Interviewer: The target is a bacterial FMN-binding domain-containing protein.

Target sequence: MRKCFSIIILMAALAVSLQGRAQTTVYLTPADALKLIFKDSEEVIKEDHPLSAEQKTRLAAQLGYEVPKSQYTFYLGKSHGQIDGYALIDEQIGKTLPITFVTRINPDAKVAAVEVMVYRESHGGDVASKRFLNQFRQKSANDELRLHGNIVNISGATLSSQGLVIGVKRALALWRFFYGKT

Starting minibinder: MSELLRRLVAALEQAAPYLGEPGYRQFAANVAFPIRNPDAISDETIEDQIRVLEDVIREYEREHR

Co-folded model of the target and the binder:
């Protein structure tokens, strides 16, 4: 009886310790993110785009930041046989852990929406707010997306704010590379 | 190496204790890119990265004094 009581107390203390360290907030699953992003689309398809090492190097030079994946998947909304928008679900490290987010880009090459899907840290979660994320709307790959430039920082969330700036810039660069007309 | 790039490296070194290991590697890669490709990045972009790192230091110091 005394040993069973001690085990229960230890498991409860461990569970509390894990909850205190697990600061993960799931705002949107991938399915719910795609439903939201493409709520007005008749159909959603996906396209996988592998990248060679040479392509990653060229994109990084144009972007000014690393392109970390060797493949990116875009989701395409279609209505009446035409593409009505593009979405990329991507991850970008804020401080120590990745932020999962979705960027919608319309056929006019401009950001229509950015949504945080998963936030995994105890601080900086205000980057999921509409006030911050709406600043990306109507920006294109030709815009200077810079923290302390055309994107106002959230005090106390600088690393996460910078992470989203980098992530949205990468989404626009990838979209232009795969779908842009040259 | 230009004075602006030296300031960027110094800012990263000052911020390093306050970054997690994945975050440090990410910023170190961003520092290495303009050093190897100085004509690809504007001075304004480098200055903004310095400002980001300085904000990180100030935020940490306010929270952990």
């Amino acid at each position: 009886m005394r040993k069973c009581f001690s085990i229960i107390i230890l498991m409860a203390a461990l569970a509390v310790s894990l909850q205190g360290r697990a600061q993960t907030t799931v705002y949107l699953t991938p399915a719910d993110a795609l439903k939201l992003i493409f709520k007005d689309s008749e159909e959603v398809i996906k396209e996988d785009h592998p990248l060679s090492a040479e392509q990653k190097t060229r994109l990084a030079a144009q972007l000014g930041y690393e392109v970390p994946k060797s493949q990116y998947t875009f989701y395409l909304g279609k209505s009446h046989g035409q593409i009505d928008g593009y979405a990329l679900i991507d991850e970008q490290i804020g401080k120590t852990l990745p932020i999962t987010f979705v960027t919608r880009i319309n056929p006019d090459a401009k950001v229509a929406a950015v949504e945080v899907m998963v936030y995994r840290e105890s601080h900086g979660g205000d980057v999921a707010s509409k006030r911050f994320l709406n600043q990306f709307r109507q920006k294109s790959a030709n815009d200077e997306l810079r923290l302390h430039g055309n994107i106002v920082n959230i005090s106390g969330a600088t690393l996460s704010s910078q992470g989203l700036v980098i992530g949205v810039k990468r989404a626009l660069a990838l979209w232009r590379f795969f779908y842009g007309k040259t | 190496m230009s004075e602006l790039l030296r300031r960027l490296v110094a800012a990263l070194e000052q911020a390093a204790p306050y970054l997690g290991e994945p975050g440090y590697r990410q910023f170190a890669a961003n520092v290495a890119f303009p050093i190897r490709n100085p004509d690809a990045i504007s001075d304004e972009t480098i200055e903004d990265q310095i400002r980001v790192l300085e904000d990180v230091i100030r935020e940490y110091e306010r929270e952990h004094r």

Designer: All structures and binding effects here are computed, not measured.

Interviewer: The first candidate is D48S. The binder's D48, in helix 3, forms a salt bridge with target R146. What happens without it?

Designer: The edit is predicted to be beneficial and carries forward. S48 still lies against R146 and hydrogen-bonds to the backbone of target L147. Binder S42 and T45 gain hydrogen bonds to target E144, though binder I41 leaves target G64. Shedding a negative charge may ease the approach to acidic E144.

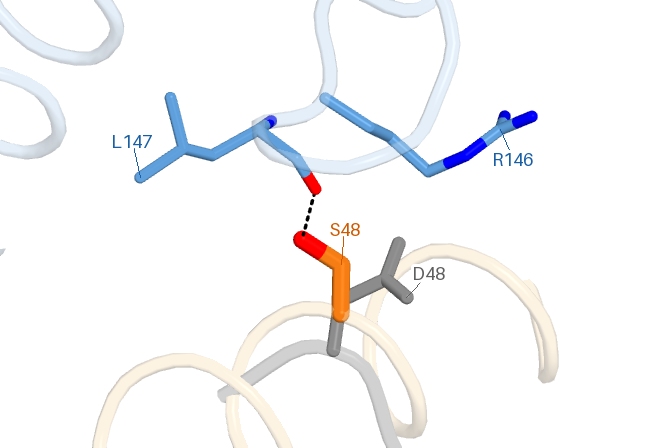
D48S beside target R146 and L147, with the old side chain gray, the new one orange and target residues blue. These views use one predicted model apiece and draw its polar contacts as dashes; the text goes by what most predictions agree on, which may be fewer bonds.

Interviewer: What about S42Y, at the loop serine that now bonds to target E144?

Designer: It ranks worse than the parent. Tyrosine only grazes E144, and binder F33 and V56 each lose some packing. The ring probably holds its hydroxyl too far out to replace serine's.

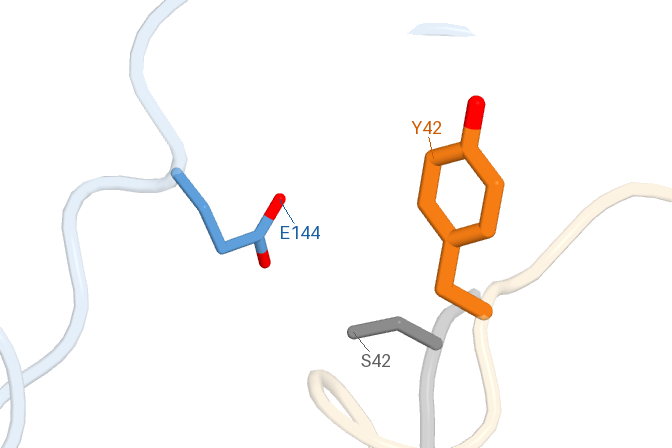
S42Y with target E144.

Interviewer: Binder E59, in helix 3, hydrogen-bonds to target T158 and the backbone of G156. How does E59R fare?

Designer: It is expected to reduce affinity sharply. No reliable bound arrangement emerges, so there are no contacts to read. Arginine reverses the charge and presumably cannot accept the hydrogen bonds that glutamate does.

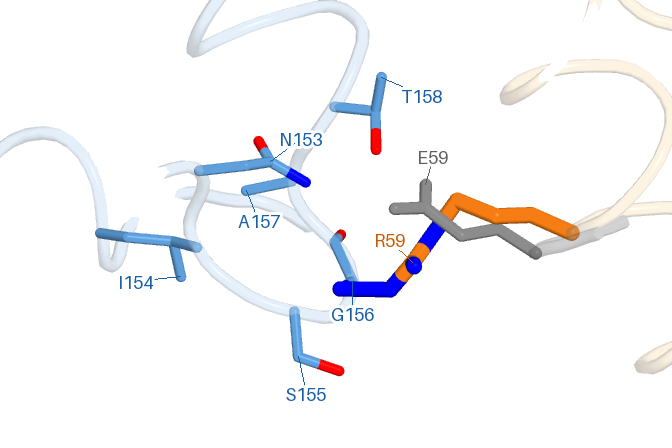
E59R beside target N153 through T158.

Interviewer: V52A/E59N edits that glutamate along with binder V52, which rests on target L147, T158 and Q162. What is the result?

Designer: This ranks far worse, and its placement on the target is uncertain. Alanine offers less nonpolar surface, while asparagine is shorter than glutamate and uncharged. This pair alone cannot tell us which matters.

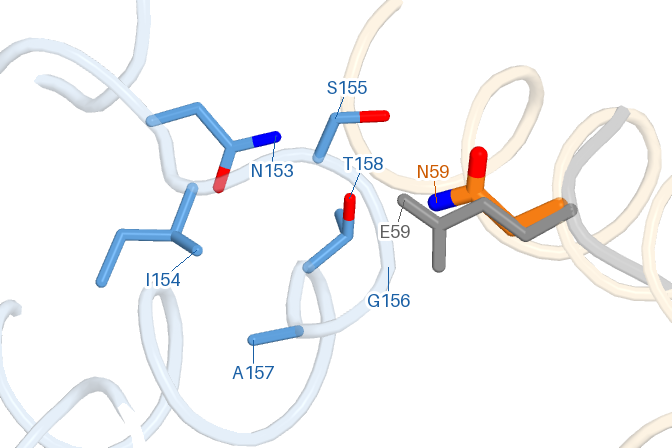
E59N, with the variant laid onto the parent's pose, beside target N153 through T158.

Interviewer: E59D keeps the charge facing target G156 and T158 but shortens the side chain. How does it compare?

Designer: It is predicted to be deleterious. D59 bonds to target H148, N153 and T158 instead of reaching G156, and the binder shifts. Helix 2 finds new contacts, but binder S42 loses target E144. Glutamate's length seems to let both ends of helix 3 sit well at once.

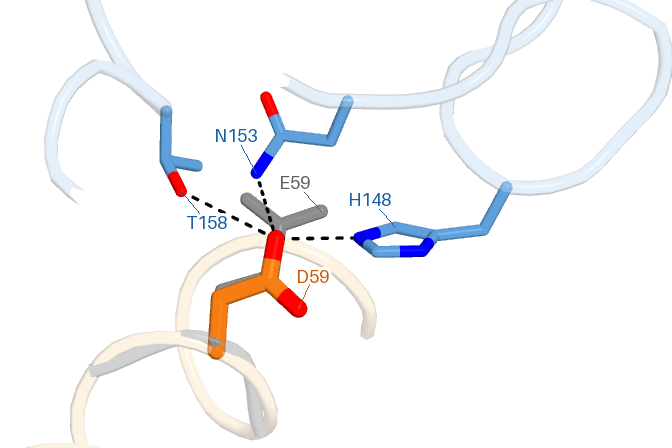
E59D with target H148, N153 and T158, the old binder laid onto the new pose.

Interviewer: And E59N alone, putting an amide in place of the acid at target G156 and T158?

Designer: Affinity is expected to fall steeply, again with no dependable pose. This edit is therefore damaging without V52A. Since aspartate at least retains a pose, both charge and reach appear to matter.

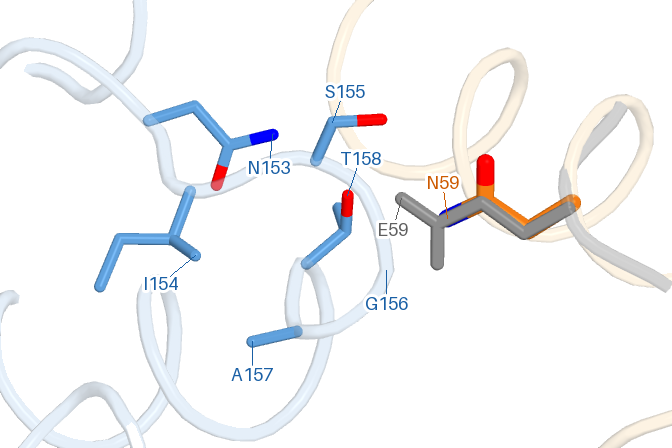
E59N near target N153 through T158, with the variant overlaid on the parent's pose.

Interviewer: In helix 2, binder N30 lies against target Y65. What does N30F do?

Designer: It ranks far better and becomes the parent. F30 also rests on Y65, and binder E59 adds a hydrogen bond to the backbone of target T158. A nonpolar side chain likely suits the tyrosine ring better than an amide, which is costly to pull out of water.

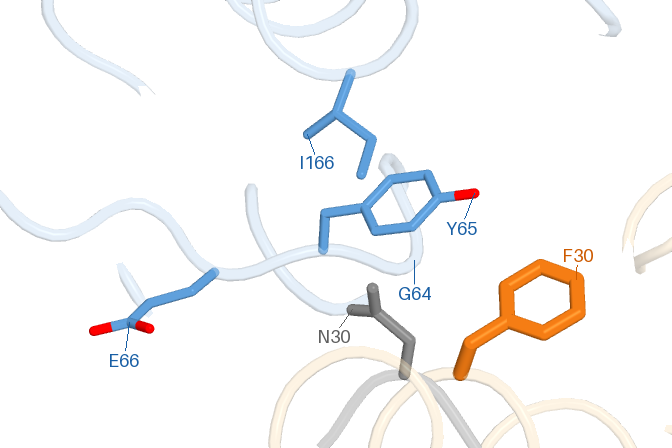
N30F among target G64, Y65, E66 and I166.

Interviewer: F30M exchanges that ring on target Y65 for a flexible chain. How does it rank?

Designer: Better still, so methionine is kept. M30 touches both Y65 and target I166, and binder F33 gains contact with target A60. The site apparently needs no aromatic ring, and a chain that bends can reach both nonpolar partners.

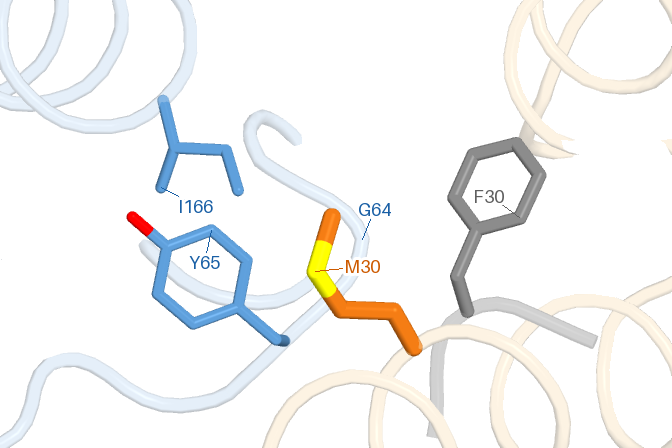
F30M with target G64, Y65 and I166.

Interviewer: Take M30W/R51Q. Binder M30 spans target Y65 and I166, while R51, in helix 3, packs against and hydrogen-bonds to target H148.

Designer: The pair is expected to reduce affinity. Q51 preserves both interactions with H148. W30 lies on target G64 and Y65 but misses I166, and binder F33 loses target A60 and G64. Tryptophan may crowd its neighbor, though the glutamine could also contribute.

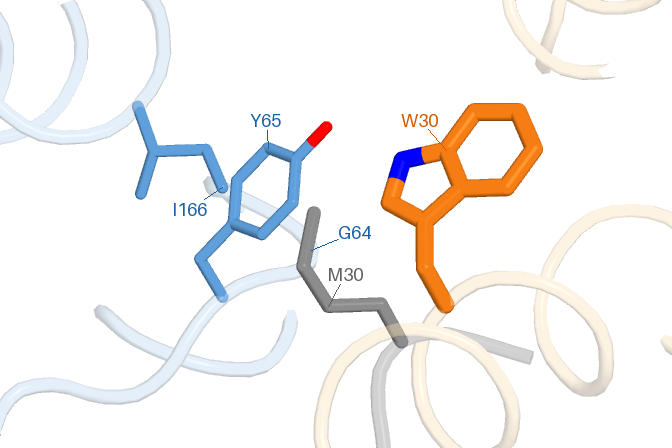
M30W with target G64, Y65 and I166.

Interviewer: What about P22E/G23S, early in helix 2? Binder P22 rests on target I93, and G23 just brushes I93 and K95.

Designer: Together they are expected to enhance affinity, and both join the parent. E22 stays on I93, S23 only skims the target, and binder T45 gains packing on target R146 while F33 leaves target A60. These contacts explain little. Replacing glycine might steady the helix, but neither edit can be credited alone.

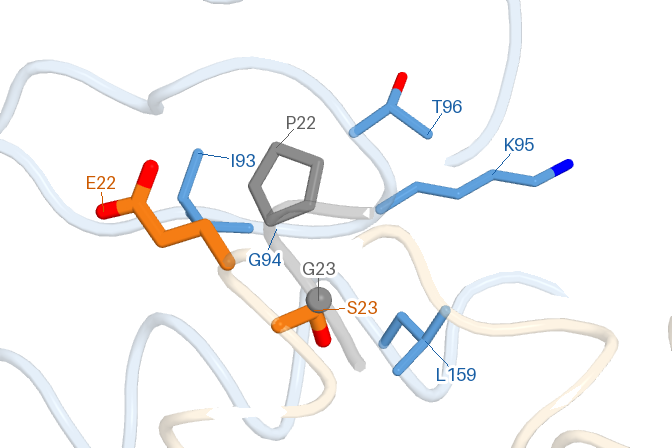
G23S and P22E near target I93, G94, K95, T96 and L159.

Interviewer: In F27A/R51M, the binder gives up a helix 2 ring that sits on target L159 and Q162, plus the arginine bonded to target H148. What follows?

Designer: The prediction is strongly deleterious. A27 makes no lasting contact, and M51 touches H148 without a hydrogen bond. New bonds from binder S23 to the target K95 backbone and from binder D55 to target N153 do not compensate. Lost packing, the lost bond or both could be responsible.

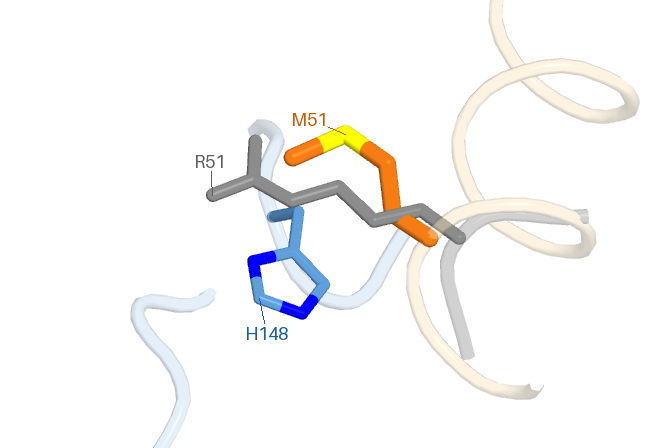
R51M with target H148.

Interviewer: S42D/R51F changes the binder's hydrogen-bond partners for target E144 and H148. Where does it land?

Designer: It ranks much worse. D42 puts a negative charge close to E144, and F51 only packs against H148. Binder F27, T45 and V52 also lose contacts. Repulsion is a plausible cause, but its share cannot be separated from that of removing arginine.

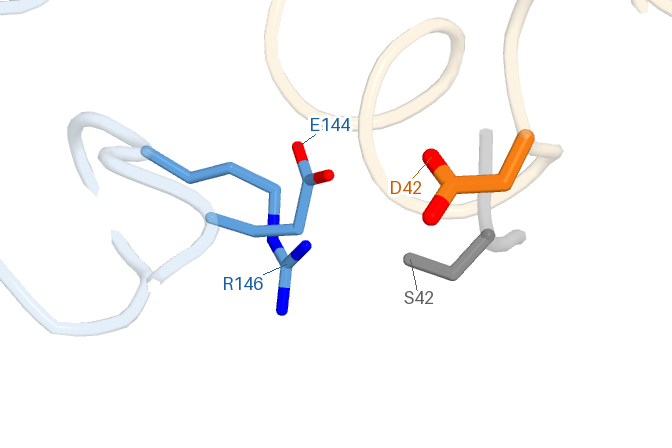
S42D with target E144 and R146.

Interviewer: Binder E44, near the start of helix 3, leans on target R146. What is the effect of E44P?

Designer: It is predicted to be neutral, so the parent stays. P44 keeps the contact with R146. The acid seems dispensable, and proline is often tolerated in a helix's first turn.

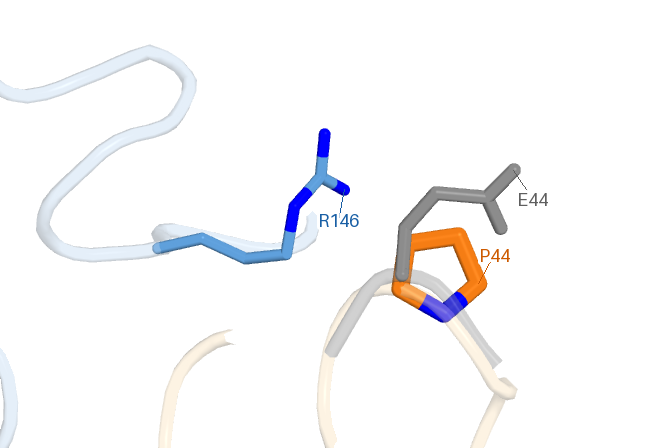
E44P with target R146.

Interviewer: V56L adds one carbon where the binder's helix 3 meets target L159. What does that do?

Designer: It is expected to reduce affinity greatly. L56 touches target T158 as well as L159, and binder S23 bonds to the target K95 backbone, but binder E59 loses its bond to the T158 backbone. The extra bulk may nudge that sensitive glutamate out of position.

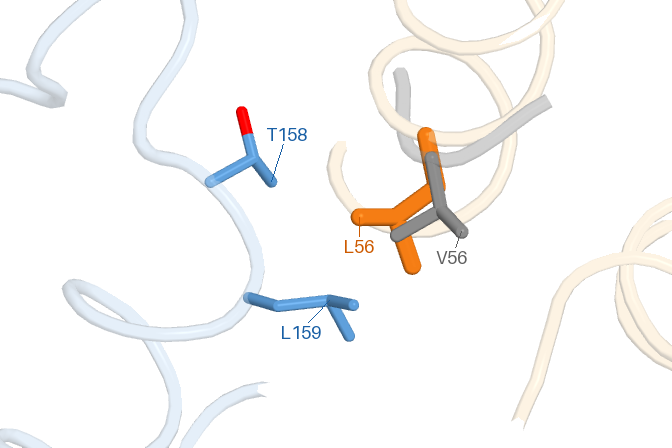
V56L with target T158 and L159.

Interviewer: Binder T45, in helix 3, hydrogen-bonds to target E144 and rests on R146. How about T45E?

Designer: That is predicted to be deleterious. E45 stays on R146 and forms a salt bridge with target K169, yet both it and binder S42 lose their bonds to E144. As at position 48, a small hydroxyl side chain seems to suit this patch better than an acid, even one with a charged partner.

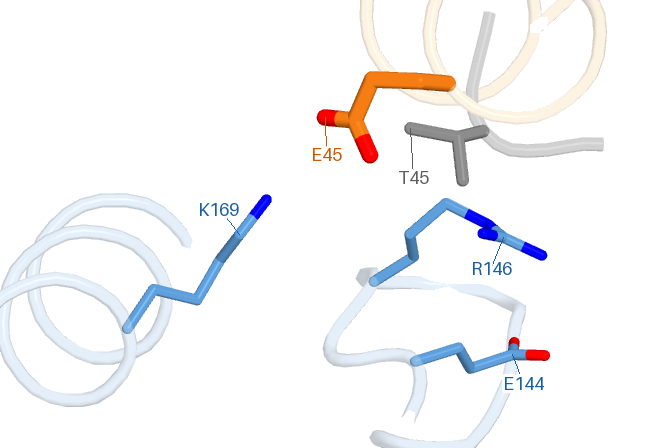
T45E with target E144, R146 and K169.

Interviewer: M30W/E44K replaces the binder methionine on target Y65 and I166 and the glutamate against target R146. How does it compare?

Designer: It ranks worse than the parent. W30 again contacts target G64 and Y65 without I166, and K44 still lies on R146. Two setbacks sharing tryptophan suggest it is too bulky, but it never appears alone, and lysine beside arginine could also cost something.

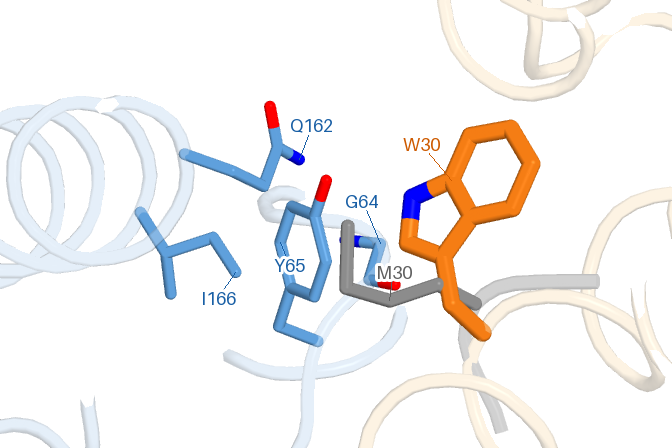
M30W with target G64, Y65, Q162 and I166.

Interviewer: Which design is best overall?

Designer: The one carrying P22E/G23S/N30M/D48S. It ranks far better than the start, and its interface is predicted with confidence.

Final sequence: MSELLRRLVAALEQAAPYLGEESYRQFAAMVAFPIRNPDAISDETIESQIRVLEDVIREYEREHR

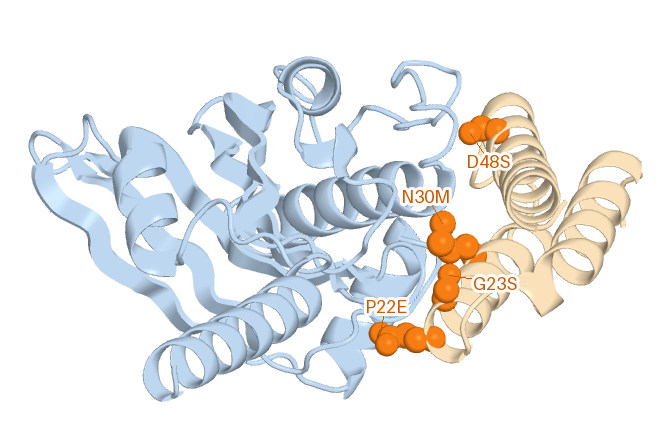
The final complex, with the target pale blue, the binder pale orange and side chains that differ from the start as orange spheres.

Interviewer: What does this target want from a binder?

Designer: The predictions favor glutamate at binder position 59, bonding to target G156 and T158, with compact valine at 56 against target L159. They favor a nonpolar side chain at 30, best of all methionine reaching target Y65 and I166. Small hydroxyl side chains are preferred at 42, 45 and 48, along target E144, R146 and L147, while 44 tolerates proline.

Binder F27 and V52 supply packing and R51 bonds to target H148, though the case for keeping them, like that for E22 and S23, rests on combined edits. The predictions discourage shortening or reversing the acid at 59, adding bulk at 42 or 56, placing acids near target E144 and, less certainly, tryptophan at 30.